The target is a CopC domain-containing protein from Pseudomonadota.

Target sequence: MPTNRTLLTISAVAAALLAGTAAQAHSKLVASTPAANATVAAPARLELRYDEKLSPKSRVELFMTAAPGKAAGSPMPIGVATTLGGDARTLITKPQKPLARGSYLIAWHAIATDGDRTDGTVRFVVR

Starting antibody Fv, with heavy (HC) and light (LC) chains each numbered sequentially: VH: EVQLVESGGGLVQPGGSLRLSCAASGFTLSSYSMNWVRQAPGKGLEWVANIKKSDGLAYYVDSVRGRFTISRDNAKNSLYLQMNSLRAEDTAVYYCARLISYYSSSSDTLRSYWGQGTLVTVSS VL: DIQMTQSPSTLSASVGDRVTITCRASQSIDDELAWYQQKPRKAPKLLIYKADTLQSGVPSRFSGSGSGTEFTLTISSLQPDDFATYYCQQQFPTLWTFGGGTKVEIK

Co-folded model of the target and the binder:
């Protein structure tokens, strides 16, 4: 039974790690799919949800940082396309080709409706 | 006063290695994204690599990925470029640069600082 | 990733001429474009950032415009100090690129 408590803790920790500050007028990432540091089957899309509405000028980049069983190396860019979800708070990013097994870095660039830009990252592993 | 001073350039044979250094003064190097930019003789500027403040990771132009490594030593306030498996087309003046960034509350990020450059010649 | 096409590669002009240099991006970079001036054997000098904002200490005869994919640098009345090579640079995604440069020569 202890594994179920560990999984809940991982989900709660991912949400806590994404807490930002509204006082700095910066967009804060509140949830991601895949969750930060998760190991997942190859996702067909990535979802990043923020605490405020975003401009469609927001961008998401994806990099492979390590092949399976290898140490992390220089990030290699992966082709993606990003759209803004219907709530205007979610960046939906689709890889142009299915993701291979390996370690990945999401580099996100959120632009708020007032033009303020915030950058951040999310790491995950494809098994 | 912000200064960047490159060193370590020279003549090297193809397949050889060379390490460039950039000593920074007037600012804390680890607080900024740092870049290497090169210029082949008679040619234009080419961005080569950076190390990003936001994630601490190194990014490279395709032609050098796997051969060059950008790094920094915070204790020495210095930036490095390790260049391995050098080719004739790597012949250039290499600049260390702190380029402009719009995404900080500090107005200091709205300035560009470049070193004088160091020449690397890859020739038999 | 994003390619910057700069034109013309060379232009000849006289002191007092109005000079216009163009830069085109292979995809939208919004306004994340900078212009640099470089003189022989010198490091580049930033002139304009965010497509249209003049860097402190740059003469007002320099101006920039554009957004999306098409950008221009204009020198309203060319001075002897302005004979140099000019580069555009995009900064929007993580991997940055320069244009090929425009050499401005004395006619």

Every structure and binding outcome here comes from computation, and none has been measured.

If LC L95N were made, binding would probably be compromised. Leu95, in CDR-L3, rests against target Pro77, whereas the mutant cannot be placed reliably on the target. A polar amide is plausibly a poor partner for proline's nonpolar ring.

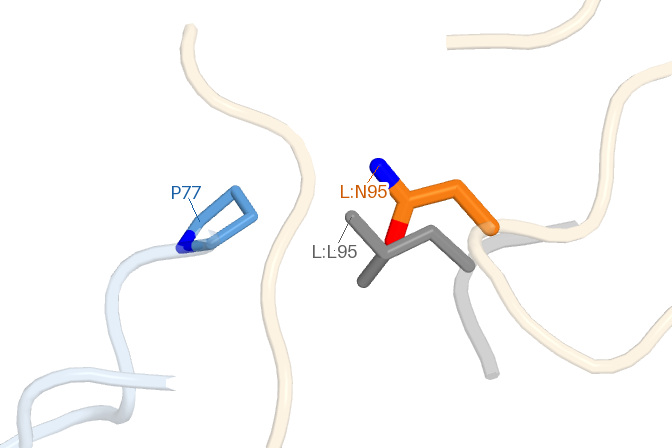
LC L95N overlaid on the earlier pose beside target Pro77, with the old side chain gray, the new one orange and the target blue. Throughout, dashed lines are the polar contacts of just the one model drawn; some don't hold up in repeat predictions, and the text doesn't count them.

The mutant HC L57R/Y103F with LC P93I is predicted to weaken affinity. Originally, HC Leu57 in CDR-H2 meets target Leu105, HC Tyr103 in CDR-H3 packs and hydrogen-bonds with target Arg117, and LC Pro93 lies against target Glu61. No dependable pose emerges. Charging a hydrophobic contact may be costly, but the three effects cannot be separated.

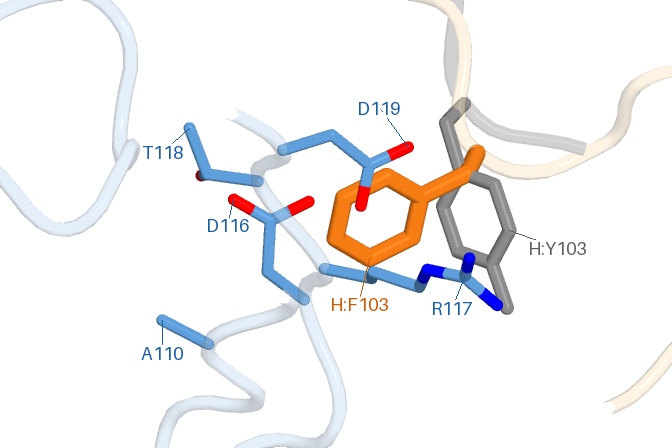
HC Y103F overlaid on the earlier pose, near target Arg117, Thr118 and Asp119.

For HC D55E/Y103N with LC L95H, computed affinity falls below that of the best design so far. The substitutions lengthen HC Asp55 beside target Thr121, remove the ring beside target Arg117 and put a polar side chain where leucine met target Pro77. The binding mode becomes uncertain, perhaps through lost packing surface.

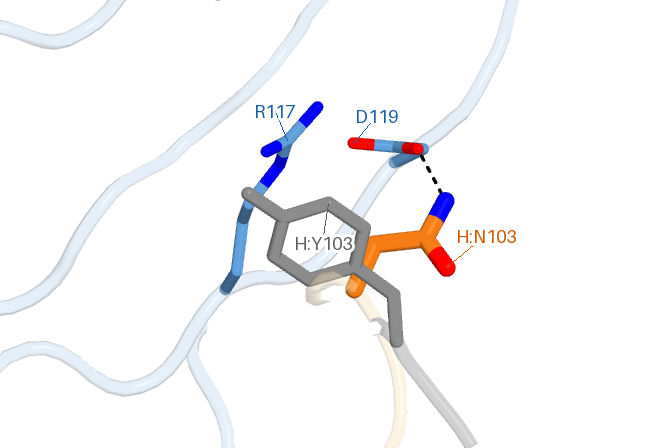
HC Y103N with target Arg117 and Asp119.

With HC S112G, the binder is predicted to grip the target better, and this mutant becomes the best design so far. Neither residue at this CDR-H3 position keeps contact with the target. Elsewhere, HC Tyr103 gains packing with target His109 and Thr118, and LC Asp31 forms a salt bridge with target Arg117. Glycine's backbone freedom may let the loop settle more favorably.

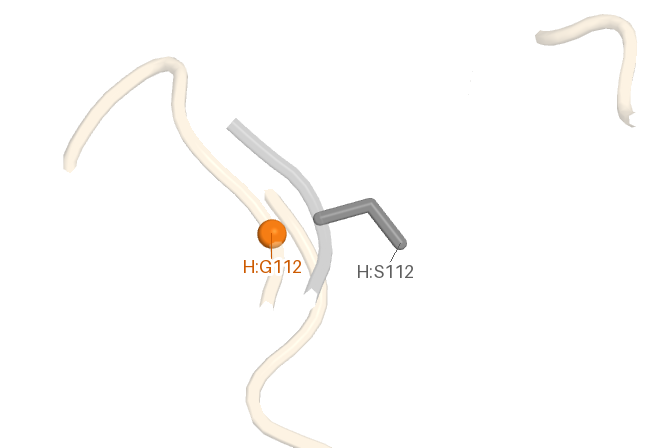
HC S112G, with no target residue near enough to be drawn.

Swap in HC Y59N/Y102F with LC I29V, and the expected result is a far weaker binder. HC Tyr102 and LC Ile29 only graze target Arg117 and Arg59, respectively, but HC Tyr59 in CDR-H2 lies against target Phe63 and Pro75. The mutant has no reliable pose. Losing that ring from a nonpolar patch is the likeliest cause, though it is not tested alone.

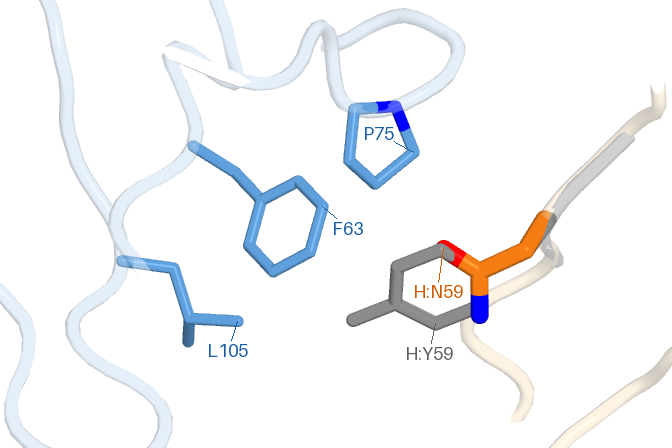
HC Y59N overlaid on the earlier pose, near target Phe63, Pro75 and Leu105.

If HC S104D and LC I29W/F92Y were made, binding would probably be severely compromised. HC Ser104 hydrogen-bonds to target His26 and the backbone of target Arg117. LC Phe92 lies against target Arg59 and His109, while LC Ile29 brushes that arginine. All three replacements are larger, so crowding could explain why no convincing complex is modelled.

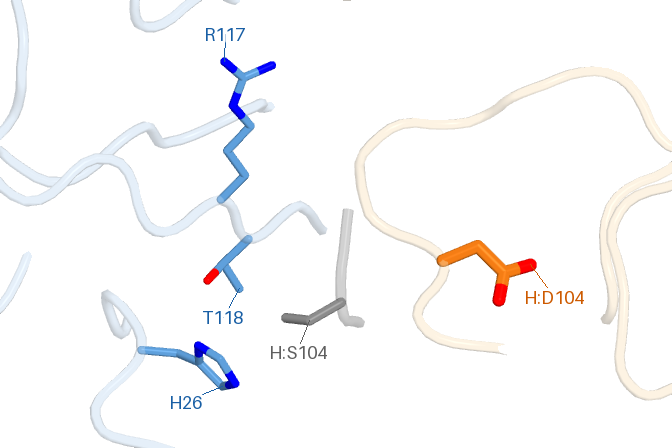
HC S104D overlaid on the earlier pose, near target His26, Arg117 and Thr118.

The mutant HC S54K/Y103F with LC P93R greatly improves predicted affinity and becomes the best design so far. Without its hydroxyl, the HC 103 ring leaves target Thr118 and Asp119 for target Arg59 and Ile111, keeping target His109 and Arg117. That site plausibly suits phenylalanine, since arginines can stack against aromatic rings and isoleucine offers a hydrophobic surface.

HC Lys54 only grazes target Asp119, as serine did, and LC Arg93 keeps proline's contact with target Glu61, although both new charges complement these acids. HC Arg65, HC Tyr102 and LC Phe92 gain hydrogen bonds involving backbone atoms, while LC Asp31 loses its salt bridge. No single substitution can take the credit, especially as Y103F appeared in an earlier, unfavorable combination.

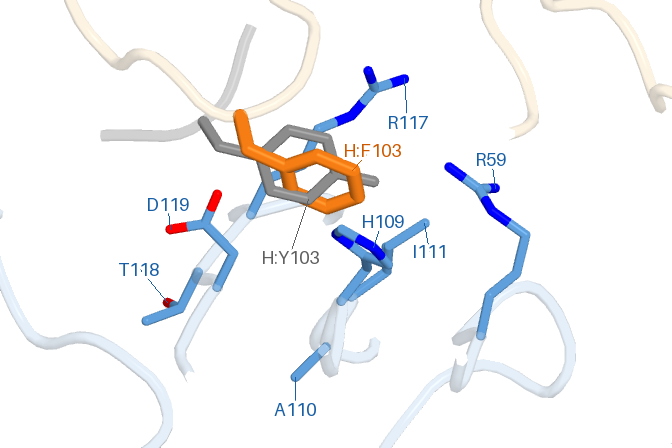
HC Y103F among target Arg59, His109, Ile111 and Arg117.

For HC Y102W/G112D with LC Q91Y, modelled affinity is diminished. HC Trp102 keeps the backbone hydrogen bond to target Arg117 but shifts its packing to target Arg59, His109 and Ile111. HC Phe103 loses that isoleucine, suggesting that the rings compete. LC Tyr91 gains only a glancing contact with target Arg59, and LC Arg93 leaves target Glu61. HC Asp112 makes no lasting contact but may restrict the loop. A new salt bridge from HC Lys54 to target Asp119 does not compensate.

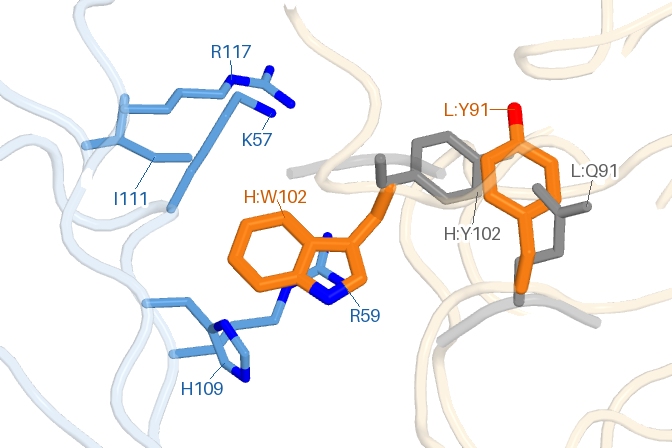
HC Y102W and LC Q91Y near target Arg59, His109, Ile111 and Arg117, with the old binder overlaid on the new pose.

With HC Y59P/Y102D and LC D30F, the computed grip is much worse, and the pose is unresolved. The HC substitutions strip the rings that meet target Phe63, Pro75 and Arg117, and proline may also distort CDR-H2. LC Asp30 had only skimmed target Lys57 and Arg59. Lost aromatic packing is again a reasonable explanation.

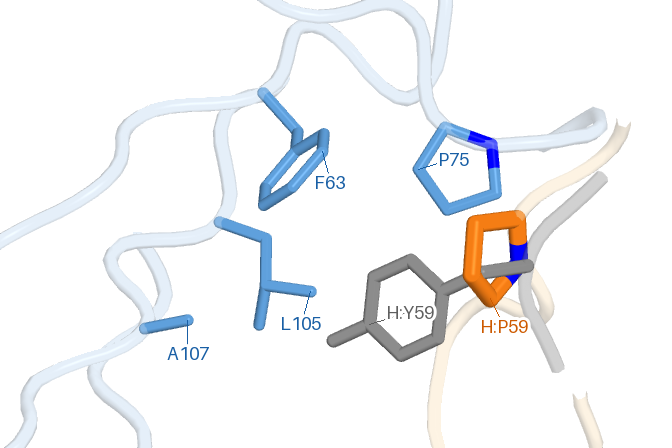
HC Y59P overlaid on the earlier pose, near target Phe63, Pro75, Leu105 and Ala107.

Swap in HC Y102W alone, and the mutant is predicted to bind about as well as the best design so far, which stays in place. Tryptophan keeps the packing with target Arg117 and reaches target Arg59 and Ile111, but the backbone hydrogen bond disappears, so gain and loss may cancel. The earlier decline with Y102W therefore seems to involve its companion substitutions.

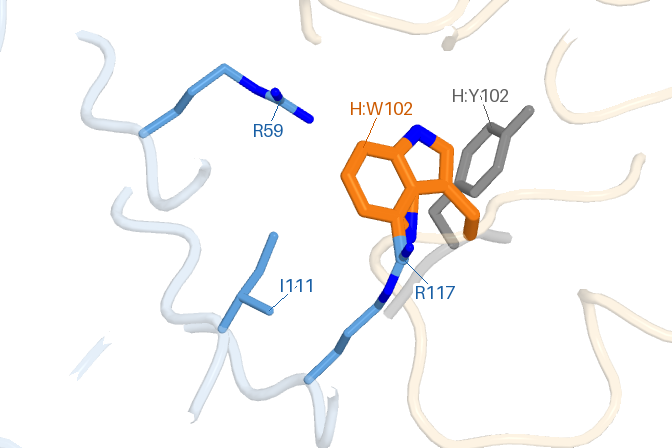
HC Y102W with target Arg59, Ile111 and Arg117.

If HC F103Y and LC D30Q/R93K were made, binding would probably suffer. With its hydroxyl restored, the HC 103 ring leaves target Arg59, His109 and Ile111 and lies against target Arg117 and Asp119. HC Tyr102 also loses its backbone hydrogen bond. LC Lys93 still meets target Glu61, LC Gln30 hydrogen-bonds to the backbone of target Lys57, and LC Glu32 gains a salt bridge to target Arg117. These polar gains apparently count for less than a well-seated phenylalanine, though the substitutions are not separated.

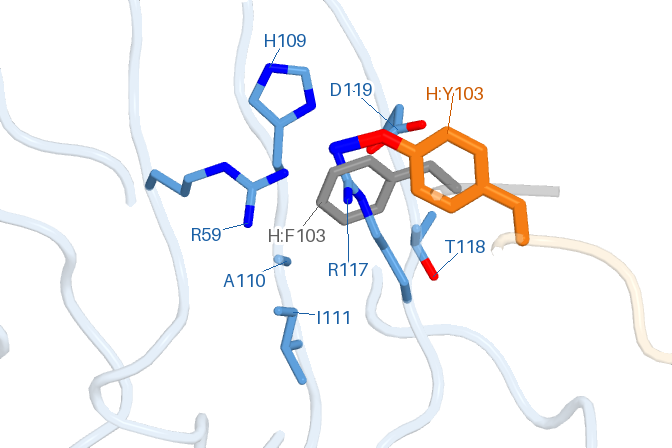
HC F103Y near target Arg59, His109, Ile111, Arg117 and Asp119.

On its own, HC L57V weakens predicted affinity. Leucine packs against target Leu105, whereas the shorter valine only brushes it, along with target Pro75 and Arg123. HC Asp55 gains a hydrogen bond to target Thr121 and LC Glu32 a salt bridge to target Arg117, but HC Tyr102 loses its backbone bond. The position seems to need reach as well as hydrophobicity.

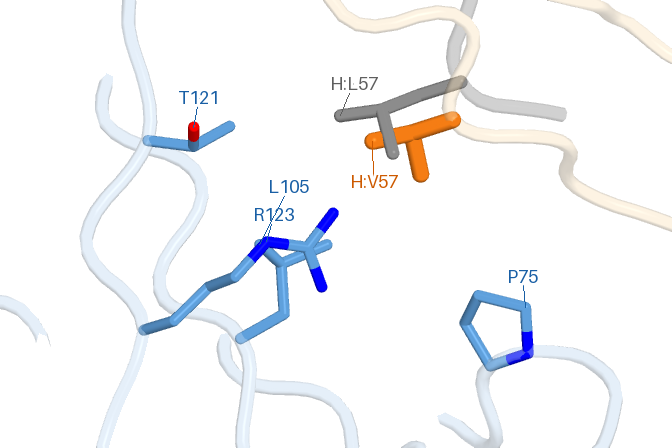
HC L57V with target Pro75, Leu105, Thr121 and Arg123.

For HC S33N/Y102W/L110G, computed affinity improves, making this the best design so far. Trp102 preserves both tyrosine's packing and its backbone hydrogen bond with target Arg117, and HC Lys54 gains a hydrogen bond to the backbone of target Asp119. Positions 33 in CDR-H1 and 110 in CDR-H3 have no lasting target contact before or after. Since Y102W alone was about neutral, one or both probably contribute, perhaps through loop shape, but the contacts do not show how.

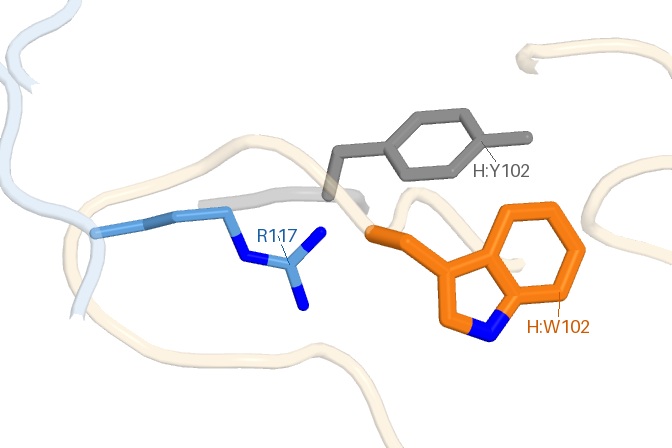
HC Y102W beside target Arg117.

With HC L57E/A58I/F103Q, the binder is expected to grip far worse and has no trustworthy pose. A carboxylate replaces the leucine facing target Leu105, a bulkier residue replaces the alanine skimming target Pro75, and a polar amide replaces the ring beside target Arg59, His109, Ile111 and Arg117. Losing two hydrophobic contacts at once could account for the decline.

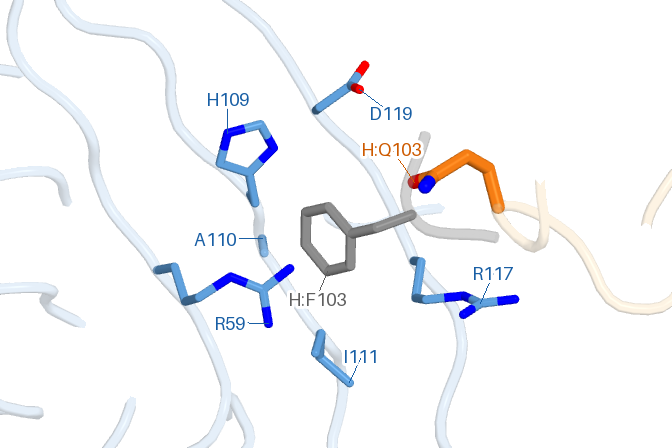
HC F103Q overlaid on the earlier pose, near target Arg59, His109, Ile111 and Arg117.

The best design overall carries HC S33N/S54K/Y102W/Y103F/L110G/S112G and LC P93R. It has a confidently modelled interface and is predicted to bind far better than the starting antibody.

Final sequence: VH: EVQLVESGGGLVQPGGSLRLSCAASGFTLSSYNMNWVRQAPGKGLEWVANIKKKDGLAYYVDSVRGRFTISRDNAKNSLYLQMNSLRAEDTAVYYCARLISWFSSSSDTGRGYWGQGTLVTVSS VL: DIQMTQSPSTLSASVGDRVTITCRASQSIDDELAWYQQKPRKAPKLLIYKADTLQSGVPSRFSGSGSGTEFTLTISSLQPDDFATYYCQQQFRTLWTFGGGTKVEIK

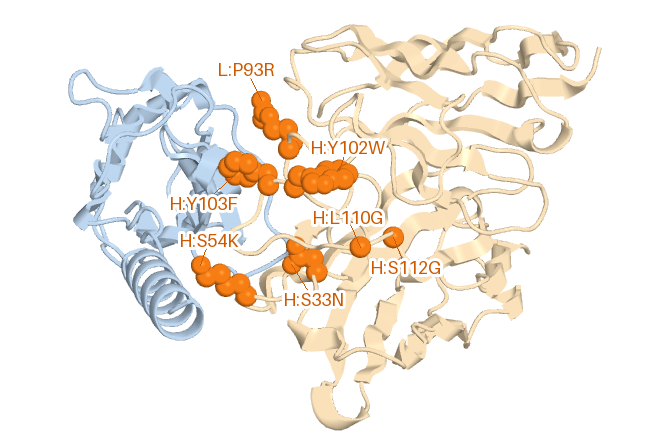
The final complex, with the target pale blue, the binder pale orange and side chains that differ from the start as orange spheres.

The predictions favor a binder that covers this target's exposed strands with aromatic and aliphatic side chains. Phenylalanine suits HC 103, against target Arg59, His109, Ile111 and Arg117, with tyrosine or tryptophan at HC 102 beside the last of these. The best design also keeps HC Leu57 on target Leu105, HC Tyr59 on target Phe63 and Pro75, LC Phe92 on target Arg59, and LC Leu95 on target Phe63 and Pro77.

Hydrogen bonds complete the modelled fit, from LC Thr94 to target Glu61 and from HC Lys54, Arg65 and Trp102 to target Asp119, Pro75 and Arg117, respectively. Glycine is favored at HC 112, and possibly HC 110, away from the target. The predictions argue against shortening HC Leu57, making LC 95 polar or, on evidence from combined substitutions, removing the rings at HC 59, 102 and 103. They give little support to trading this packing for extra salt bridges.